Side-chain swaps in a minibinder for a glutamate synthase domain

The target is the glutamate synthase alpha subunit domain protein from Methylocella silvestris.

Target sequence: MTTEAPAKIFDLASSSVRELNQLLHRVREGGNLPRWRVLNPRGVHAIAAGVDADVTIEIDGDVGYYCAGMNKQATVIVNGNAGLGLGENMMSGLIYVKGDVSQAAGATAHGGAIVIEGNASGRCGISMKGVDILVKGSIGPMSAFMAQAGTLTVFGDAGEALGDSIYEAKLYVRGSVQSLGADCIEKPMEDVHRAELYERLKRAGAAGEVDISDFRRYGSARALYHFHVDNAGAY

Starting binder sequence: MNLDNFTAEELDQAVIKLIAFGGIDPDPEDLEEFHMFGFDDEEAKELFREFLEKYGLENMTDEDLKEILSM

Here is the predicted structure of the unmutated complex.
């Protein structure tokens, strides 16, 4: 994930997150796109919001709320913990967090991938709309509440009310599940699901870390075929 | 301000952009309360108006909001 090539360095001890985000929004595809190294985040909110360029941004420390929110294309690496709403409303791209994240990681995200090496708290993947979230630790209560699409993969345990009001999202949990939410049930692990889980593990660099046979799948009790064209635009 | 033309998702995006570009440093409990995406657009509008009032942005116009969302 990291490289030895020189990175463009931005120090939040001496400049604002607004200045950093303005610089990141001026990056254009088709040029030489440096890696960015962000120093001294110290819990600052909204680092790397809405970046629409295929750059790598490595953040050295703990970040606050909404880090990489609305991300469109960037790879964001947090060498620390993240606050509420990591990657909220992400459209695409990749987010890696080396530590723990607070509530609502990946909330409403439409696509891309989020990999959390530590624990996530409650409401992980709340209202997700197509993102793939992988948590190597455990997740807290009400995770995947109202999740519409995408995947949530958890190596550890899940708290209460997993998948409450879930629709087409798929949940893969290796550990125990304290309880399932309304309309969320355990579902058979078929070959198509094992293949999907393997691809999620591979993308996270974790294919050799766990045994796919240890996972159970959870999802909606409702039939998926009853959506039709009018609902396709409501997402 | 008339929020009838904005969805809950757009209002959430606006909050994130106001923090990212607007120099707003919200209290953590305000951010937690605004994180109620299981609710309809009318609830989001109410929370958004409260957010704007608390942070001195009550004079923002529909055009300002559209500009923020386009950033």
């Amino acid at each position: 994930m990291t490289t030895e090539a020189p990175a463009k360095i931005f120090d939040l001890a001496s400049s604002s997150v607004r200045e950093l985000n303005q610089l990141l929004h001026r990056v254009r595809e088709g040029g030489n796109l440096p890696r960015w190294r962000v120093l001294n985040p110290r819990g600052v909110h909204a680092i790397a919001a809405g970046v629409d360029a295929d750059v790598t941004i490595e953040i050295d420390g703990d970040v606050g709320y909404y880090c990489a929110g609305m991300n469109k294309q960037a790879t964001v690496i947090v060498n620390g913990n993240a606050g509420l709403g990591l990657g909220e409303n992400m459209m695409s791209g990749l987010i890696y967090v080396k530590g723990d994240v607070s509530q609502a990681a990946g909330a409403t995200a439409h696509g891309g991938a989020i990999v959390i090496e530590g624990n996530a708290s409650g409401r992980c993947g709340i209202s997700m709309k197509g993102v793939d979230i992988l948590v190597k630790g455990s997740i807290g209560p009400m995770s995947a509440f109202m999740a519409q699409a995408g995947t949530l993969t958890v190596f550890g345990d899940a708290g209460e009310a997993l998948g409450d009001s879930i629709y087409e999202a798929k949940l893969y949990v290796r550990g125990s599940v304290q309880s399932l939410g309304a309309d969320c049930i355990e579902k058979p692990m078929e070959d198509v699901h094992r293949a999907e889980l393997y691809e999620r593990l591979k993308r996270a660099g974790a294919a050799g870390e766990v045994d796919i046979s240890d996972f159970r799948r959870y999802g909606s009790a409702r039939a998926l075929y009853h959506f039709h064209v009018d609902n396709a635009g409501a997402y | 301000m008339n929020l009838d033309n904005f969805t809950a998702e757009e209002l959430d995006q606006a909050v994130i952009k106001l923090i990212a570009f607007g120099g707003i440093d919200p209290d953590p409990e305000d951010l937690e309360e605004f994180h109620m995406f299981g609710f309809d657009d009318e609830e989001a509008k109410e929370l958004f108006r409260e957010f704007l009032e608390k942070y001195g942005l009550e004079n923002m116009t529909d055009e300002d909001l559209k500009e923020i969302l386009s950033m």

Every structure and every change in binding described here is a computer prediction, with no laboratory measurement behind it.

The first mutant swaps the binder's alanine 20 to methionine and phenylalanine 37 to leucine, and computed binding goes down sharply. In the parent, here the starting design, the Ala20 backbone hydrogen-bonds to the target's Asn21, while Phe37 rests on the target's Glu88 and Thr108. The mutant cannot be placed reliably, so its contacts offer no explanation.

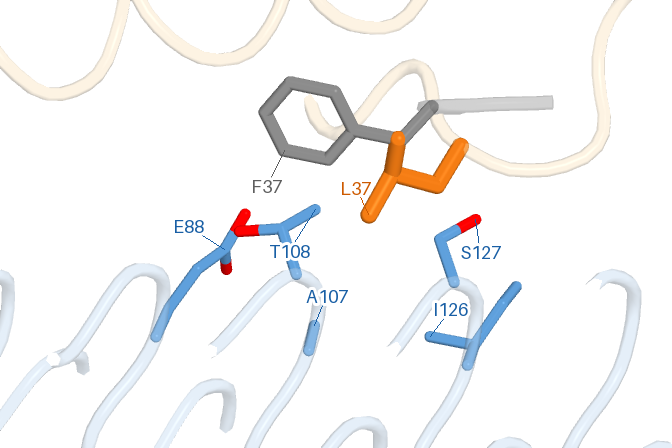
Phenylalanine 37 to leucine near the target's Glu88 and Thr108, with the old side chain gray, the new one orange and target residues blue. Dashes in these pictures mark polar contacts in a single prediction; the discussion ignores those that don't recur across predictions.

Swapping glutamate 9 to aspartate and lysine 17 to glutamate is predicted to diminish binding. In the binder's first helix, Glu9 hydrogen-bonds to the target's Asn89 and His110 and forms a salt bridge with its Lys129, while Lys17 lies against the target's Met70. Aspartate is one carbon shorter and may not reach all three partners, but the mutant's position is uncertain, and the charge reversal at 17 could also matter.

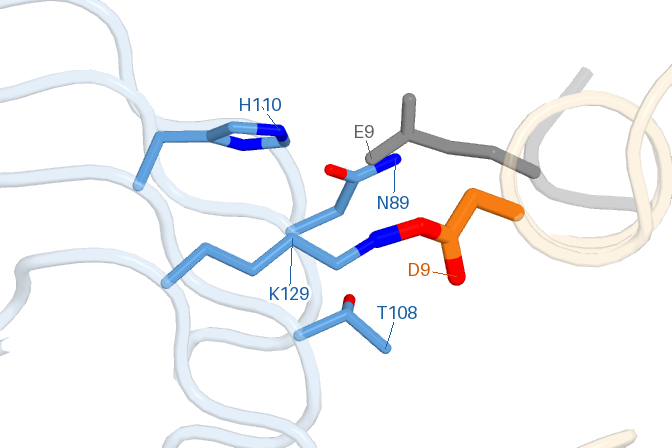
Glutamate 9 to aspartate, with the target's Asn89, His110 and Lys129.

With alanine 20 to serine and phenylalanine 21 to leucine, predicted affinity is about the same, and the parent stays. Ser20 still hydrogen-bonds to the target's Asn21. The Phe21 ring covers the target's Asn21, Gln22 and His25, whereas leucine only grazes its Arg18. The contacts do not explain why that loss costs so little.

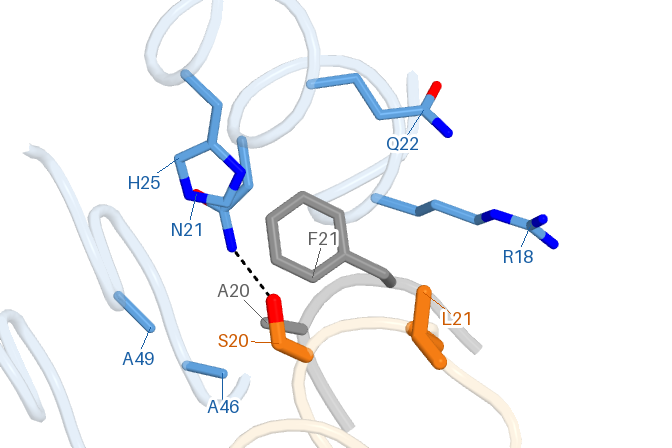
Alanine 20 to serine and phenylalanine 21 to leucine, beside the target's Arg18, Asn21, Gln22 and His25.

Isoleucine 16 to arginine, together with leucine 31 to valine, is predicted to be very harmful. Ile16 nestles against the target's Tyr66, Met70 and Glu88, and Leu31, in the binder's second helix, meets the target's Tyr65. A long, charged arginine may suit this largely hydrophobic patch poorly, though the mutant has no dependable placement to confirm it.

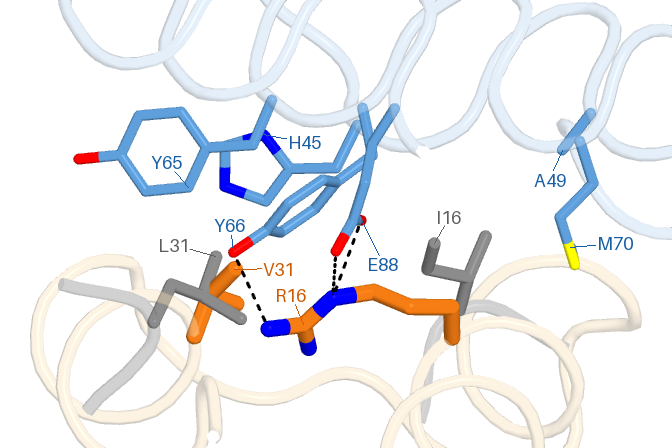
Isoleucine 16 to arginine and leucine 31 to valine, with the target's Tyr65, Tyr66, Met70 and Glu88.

When isoleucine 19 to tryptophan accompanies phenylalanine 37 to leucine, predicted affinity is lower. Ile19 fits against the target's Ala46 and Tyr66, where a double ring may be too bulky. The new arrangement is unresolved, however, and both mutants carrying Leu37 have fared poorly, so either swap could be responsible.

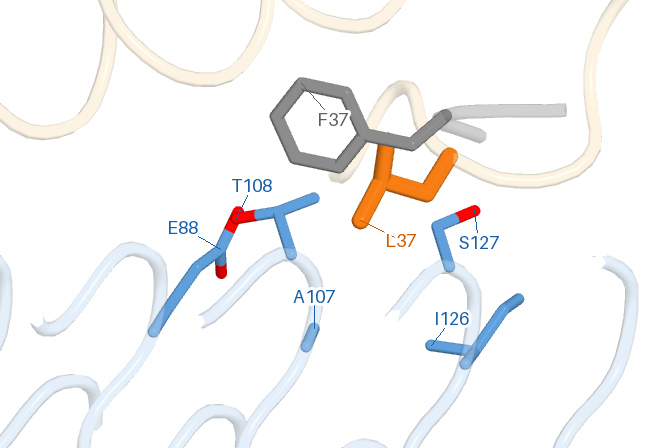
Phenylalanine 37 to leucine, with the target's Glu88, Thr108 and Ile126.

The next mutant swaps glycine 38 to glutamine and phenylalanine 39 to aspartate, and computed binding goes up substantially. In this binder loop, Gly38 only brushes the target's Met146 and Phe39 has no lasting partner. Now Gln38 lies against the target's Thr108 and Ser127, and Asp39 comes just within reach of its Gln148. Elsewhere, the binder's Asp25 gains a hydrogen bond to the target's His45. Adding a side chain at 38 and replacing an idle hydrophobic ring at 39 may both suit this polar surface. This mutant becomes the parent.

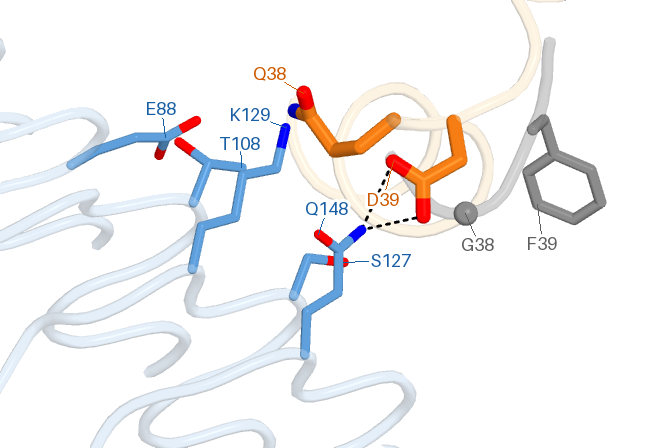
Glycine 38 to glutamine and phenylalanine 39 to aspartate near the target's Thr108, Ser127 and Gln148, with the old binder laid onto the new pose.

Leucine 31 to glycine plus aspartate 39 to histidine is predicted to diminish binding greatly. In the new parent, Leu31 touches the target's Tyr65, Tyr66 and Leu84. Glycine removes that hydrophobic side chain and tends to destabilize helices, while histidine removes the negative charge near the target's Gln148. Both are plausible causes, but the mutant's placement is too doubtful to tell.

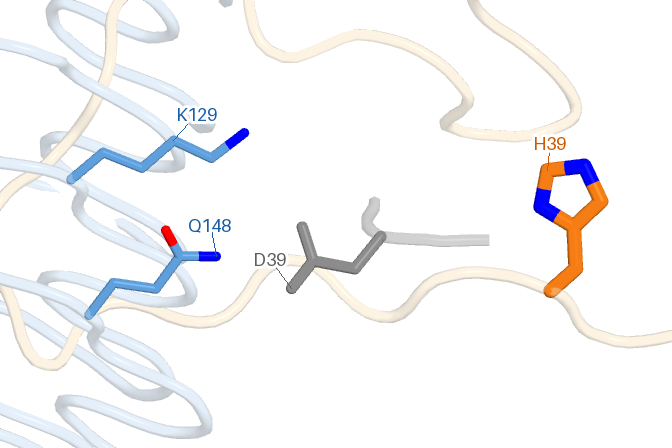
Aspartate 39 to histidine near the target's Lys129 and Gln148, with the mutant laid onto the parent's pose.

For phenylalanine 21 to tyrosine with aspartate 25 to leucine, predicted affinity is much lower. Tyr21 hydrogen-bonds to the target's His25 and leans on its Arg18, giving up the ring contacts with the target's Asn21 and Gln22. Leu25 touches the target's His45 but cannot make the hydrogen bond that aspartate does. New contacts appear elsewhere too, apparently without making up for what is lost.

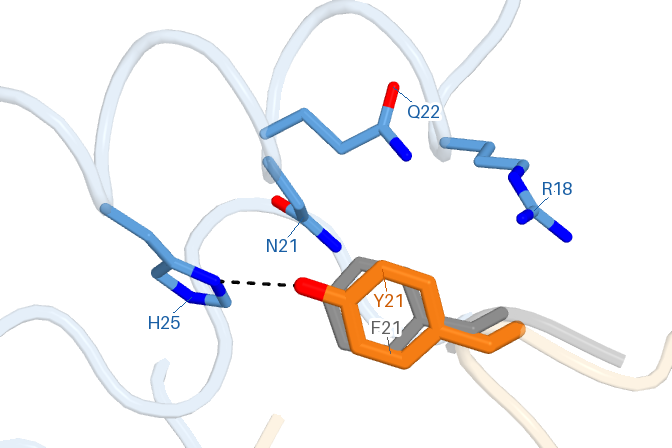
Phenylalanine 21 to tyrosine, with the target's Arg18, Asn21, Gln22 and His25.

Swapping glutamine 13 to asparagine and leucine 31 to valine is predicted to be helpful, and both swaps enter the parent. Asn13 keeps glutamine's contact with the target's Met70 and hydrogen bond to its Asn89. Val31 stays on the target's Tyr65 and Tyr66, leaves its Leu84, and adds a backbone hydrogen bond to that same Tyr66. Shorter side chains may let the helices settle closer. Because valine is accepted here, Arg16 becomes the likelier cause of the earlier drop involving Val31.

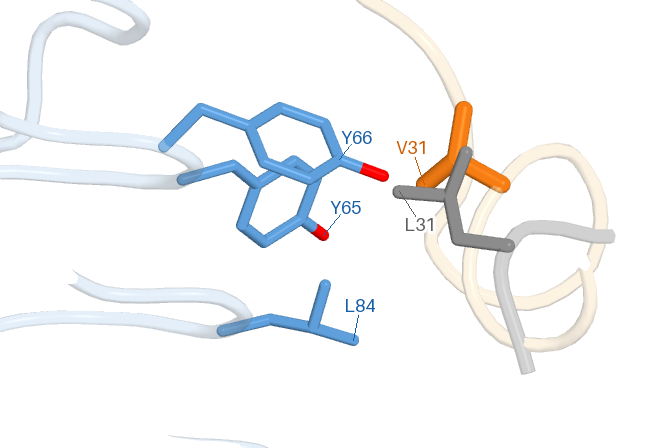
Leucine 31 to valine, with the target's Tyr65, Tyr66 and Leu84.

Phenylalanine 37 to tyrosine and aspartate 41 to glutamate are together predicted to be harmless, with no real gain, so neither is kept. In this parent, neither the binder's loop position 37 nor position 41 in its third helix holds a steady target contact, and the replacements add none.

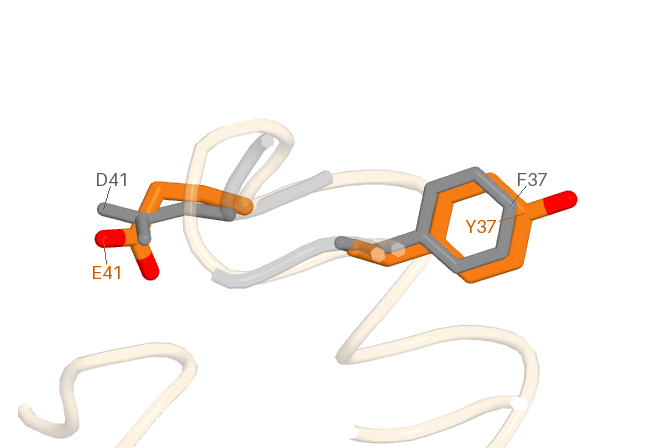
Phenylalanine 37 to tyrosine and aspartate 41 to glutamate, with no target residue close enough to draw.

After swapping aspartate 12 to arginine and lysine 17 to leucine, computed binding hardly moves, and the parent stands. Asp12 hydrogen-bonds to the target's Asn89 but sits near the like charge of its Glu88. Arginine turns that repulsion into a salt bridge, and Leu17 keeps the contact with the target's Met70. Losses elsewhere, including the backbone bond from the binder's Val31 to the target's Tyr66, may offset the better charge match.

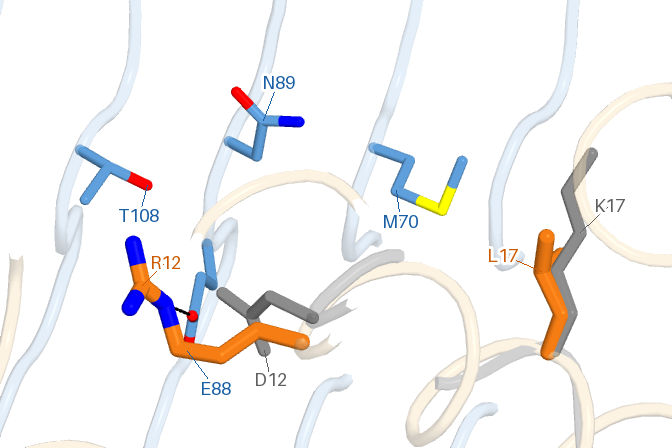
Aspartate 12 to arginine and lysine 17 to leucine, with the target's Met70, Glu88 and Asn89.

Aspartate 12 to tyrosine with phenylalanine 21 to leucine makes computed binding go down steeply. Tyr12 hydrogen-bonds to the target's Glu88 and lies on its Thr108, while Leu21 keeps only a backbone bond to the target's Arg18. The bond between the binder's Asp25 and the target's His45 also disappears. Leu21 was tolerated earlier, so the bulky tyrosine or the combination may be shifting the binder.

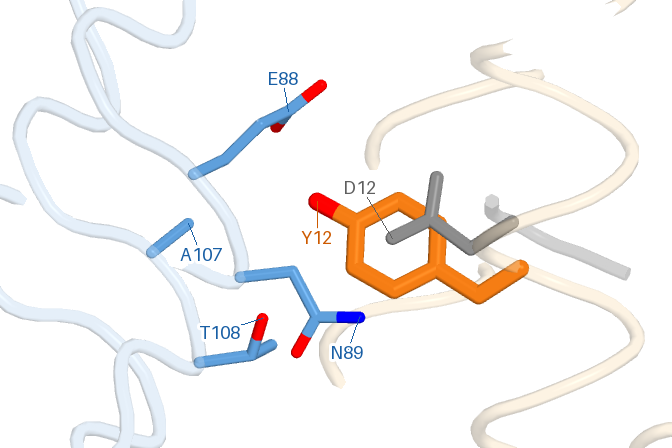
Aspartate 12 to tyrosine, with the target's Glu88, Asn89 and Thr108.

Pairing aspartate 12 to arginine with proline 28 to glutamate is predicted to boost binding, and this mutant becomes the parent. Arg12 again forms a salt bridge with the target's Glu88 and now also lies against it. Glu28 retains proline's contact with the target's Tyr65 and adds a backbone hydrogen bond to it, perhaps because glutamate has the backbone NH that proline lacks. The binder's Glu32 and His35 gain hydrogen bonds to the target's Gln103 and Tyr66, respectively. Arg12 gave no gain alongside Leu17, so the credit belongs to the pair.

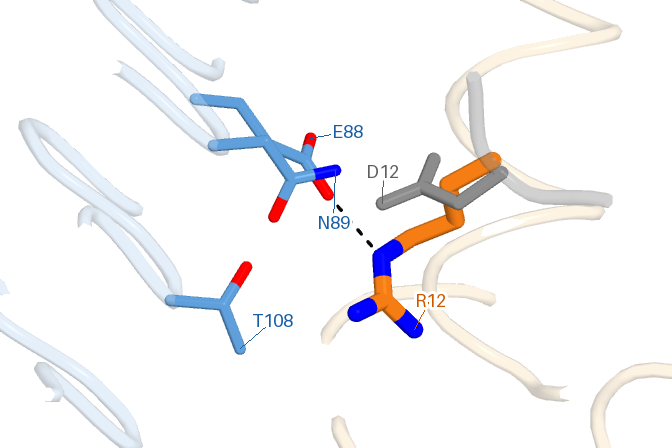
Aspartate 12 to arginine, with the target's Glu88, Asn89 and Thr108.

Alanine 20 to lysine combined with phenylalanine 21 to methionine is predicted to be strongly harmful. The parent holds the target's Asn21 through both the Ala20 backbone and the Phe21 ring, whereas the mutant finds no reliable position. Serine is tolerated at 20, but both mutants with long side chains there fare badly, which suggests limited room.

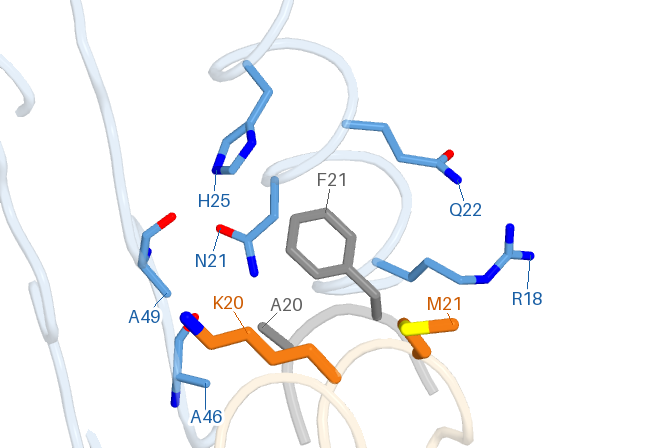
Alanine 20 to lysine and phenylalanine 21 to methionine near the target's Asn21, Gln22 and His25, with the mutant laid onto the parent's pose.

With phenylalanine 21 to glutamine and histidine 35 to asparagine, predicted affinity is far lower. Gln21 merely skims the target's Arg18. His35, in the binder's second helix, hydrogen-bonds to the target's Tyr66 and Glu88, makes a backbone bond with its Arg123, and presses on its Leu84 and Ala104. The smaller asparagine makes only glancing contacts, so losing this network probably contributes, alongside losing the ring at 21.

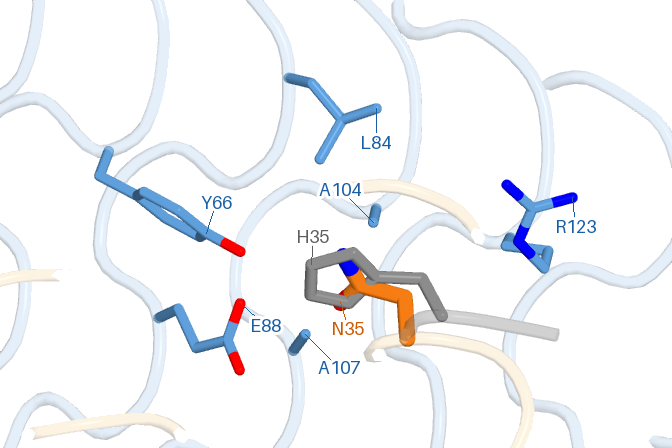
Histidine 35 to asparagine, with the target's Tyr66, Leu84, Glu88, Ala104 and Arg123.

The best design overall carries Arg12, Asn13, Glu28, Val31, Gln38 and Asp39. Its predicted affinity is far higher than the starting design's, and its interface is modelled with confidence.

Final binder sequence: MNLDNFTAEELRNAVIKLIAFGGIDPDEEDVEEFHMFQDDDEEAKELFREFLEKYGLENMTDEDLKEILSM

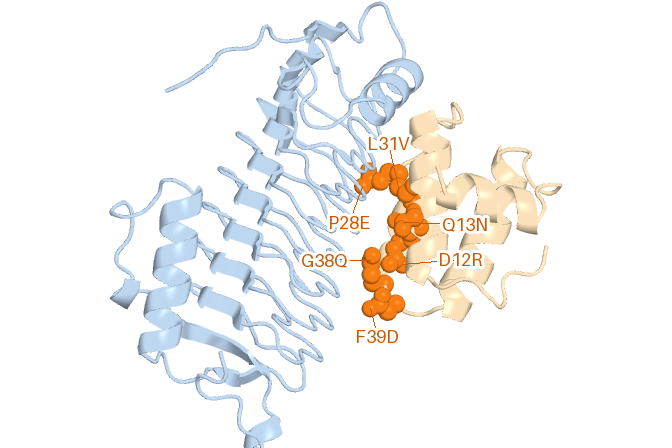
The whole final complex, with the target pale blue, the binder pale orange and side chains that differ from the start as orange spheres.

The predictions favor a binder that covers the target's Tyr65, Tyr66, Met70 and Leu84 with medium-sized hydrophobic side chains, here Ile16, Ile19 and Val31. Around that patch they favor matched polar groups: the binder's Glu9 for the target's His110 and Lys129, Arg12 and His35 for its Glu88, Asn13 for its Asn89, Asp25 for its His45, and Glu28 for its Tyr65. The largest gain comes with the binder's Gln38 and Asp39, which in the final model hydrogen-bond to the target's Thr108 and Ser127, respectively, with Asp39 also pairing with its Lys129. Binder position 20 appears best kept small, and phenylalanine is the safest choice at 21.

Since swaps always came in pairs, the cautions are inferences. The predictions argue against a charge at binder position 16, bulky side chains at 19 or 20, glycine at 31, and replacements that shorten or remove the hydrogen-bonding groups at 9, 25 and 35.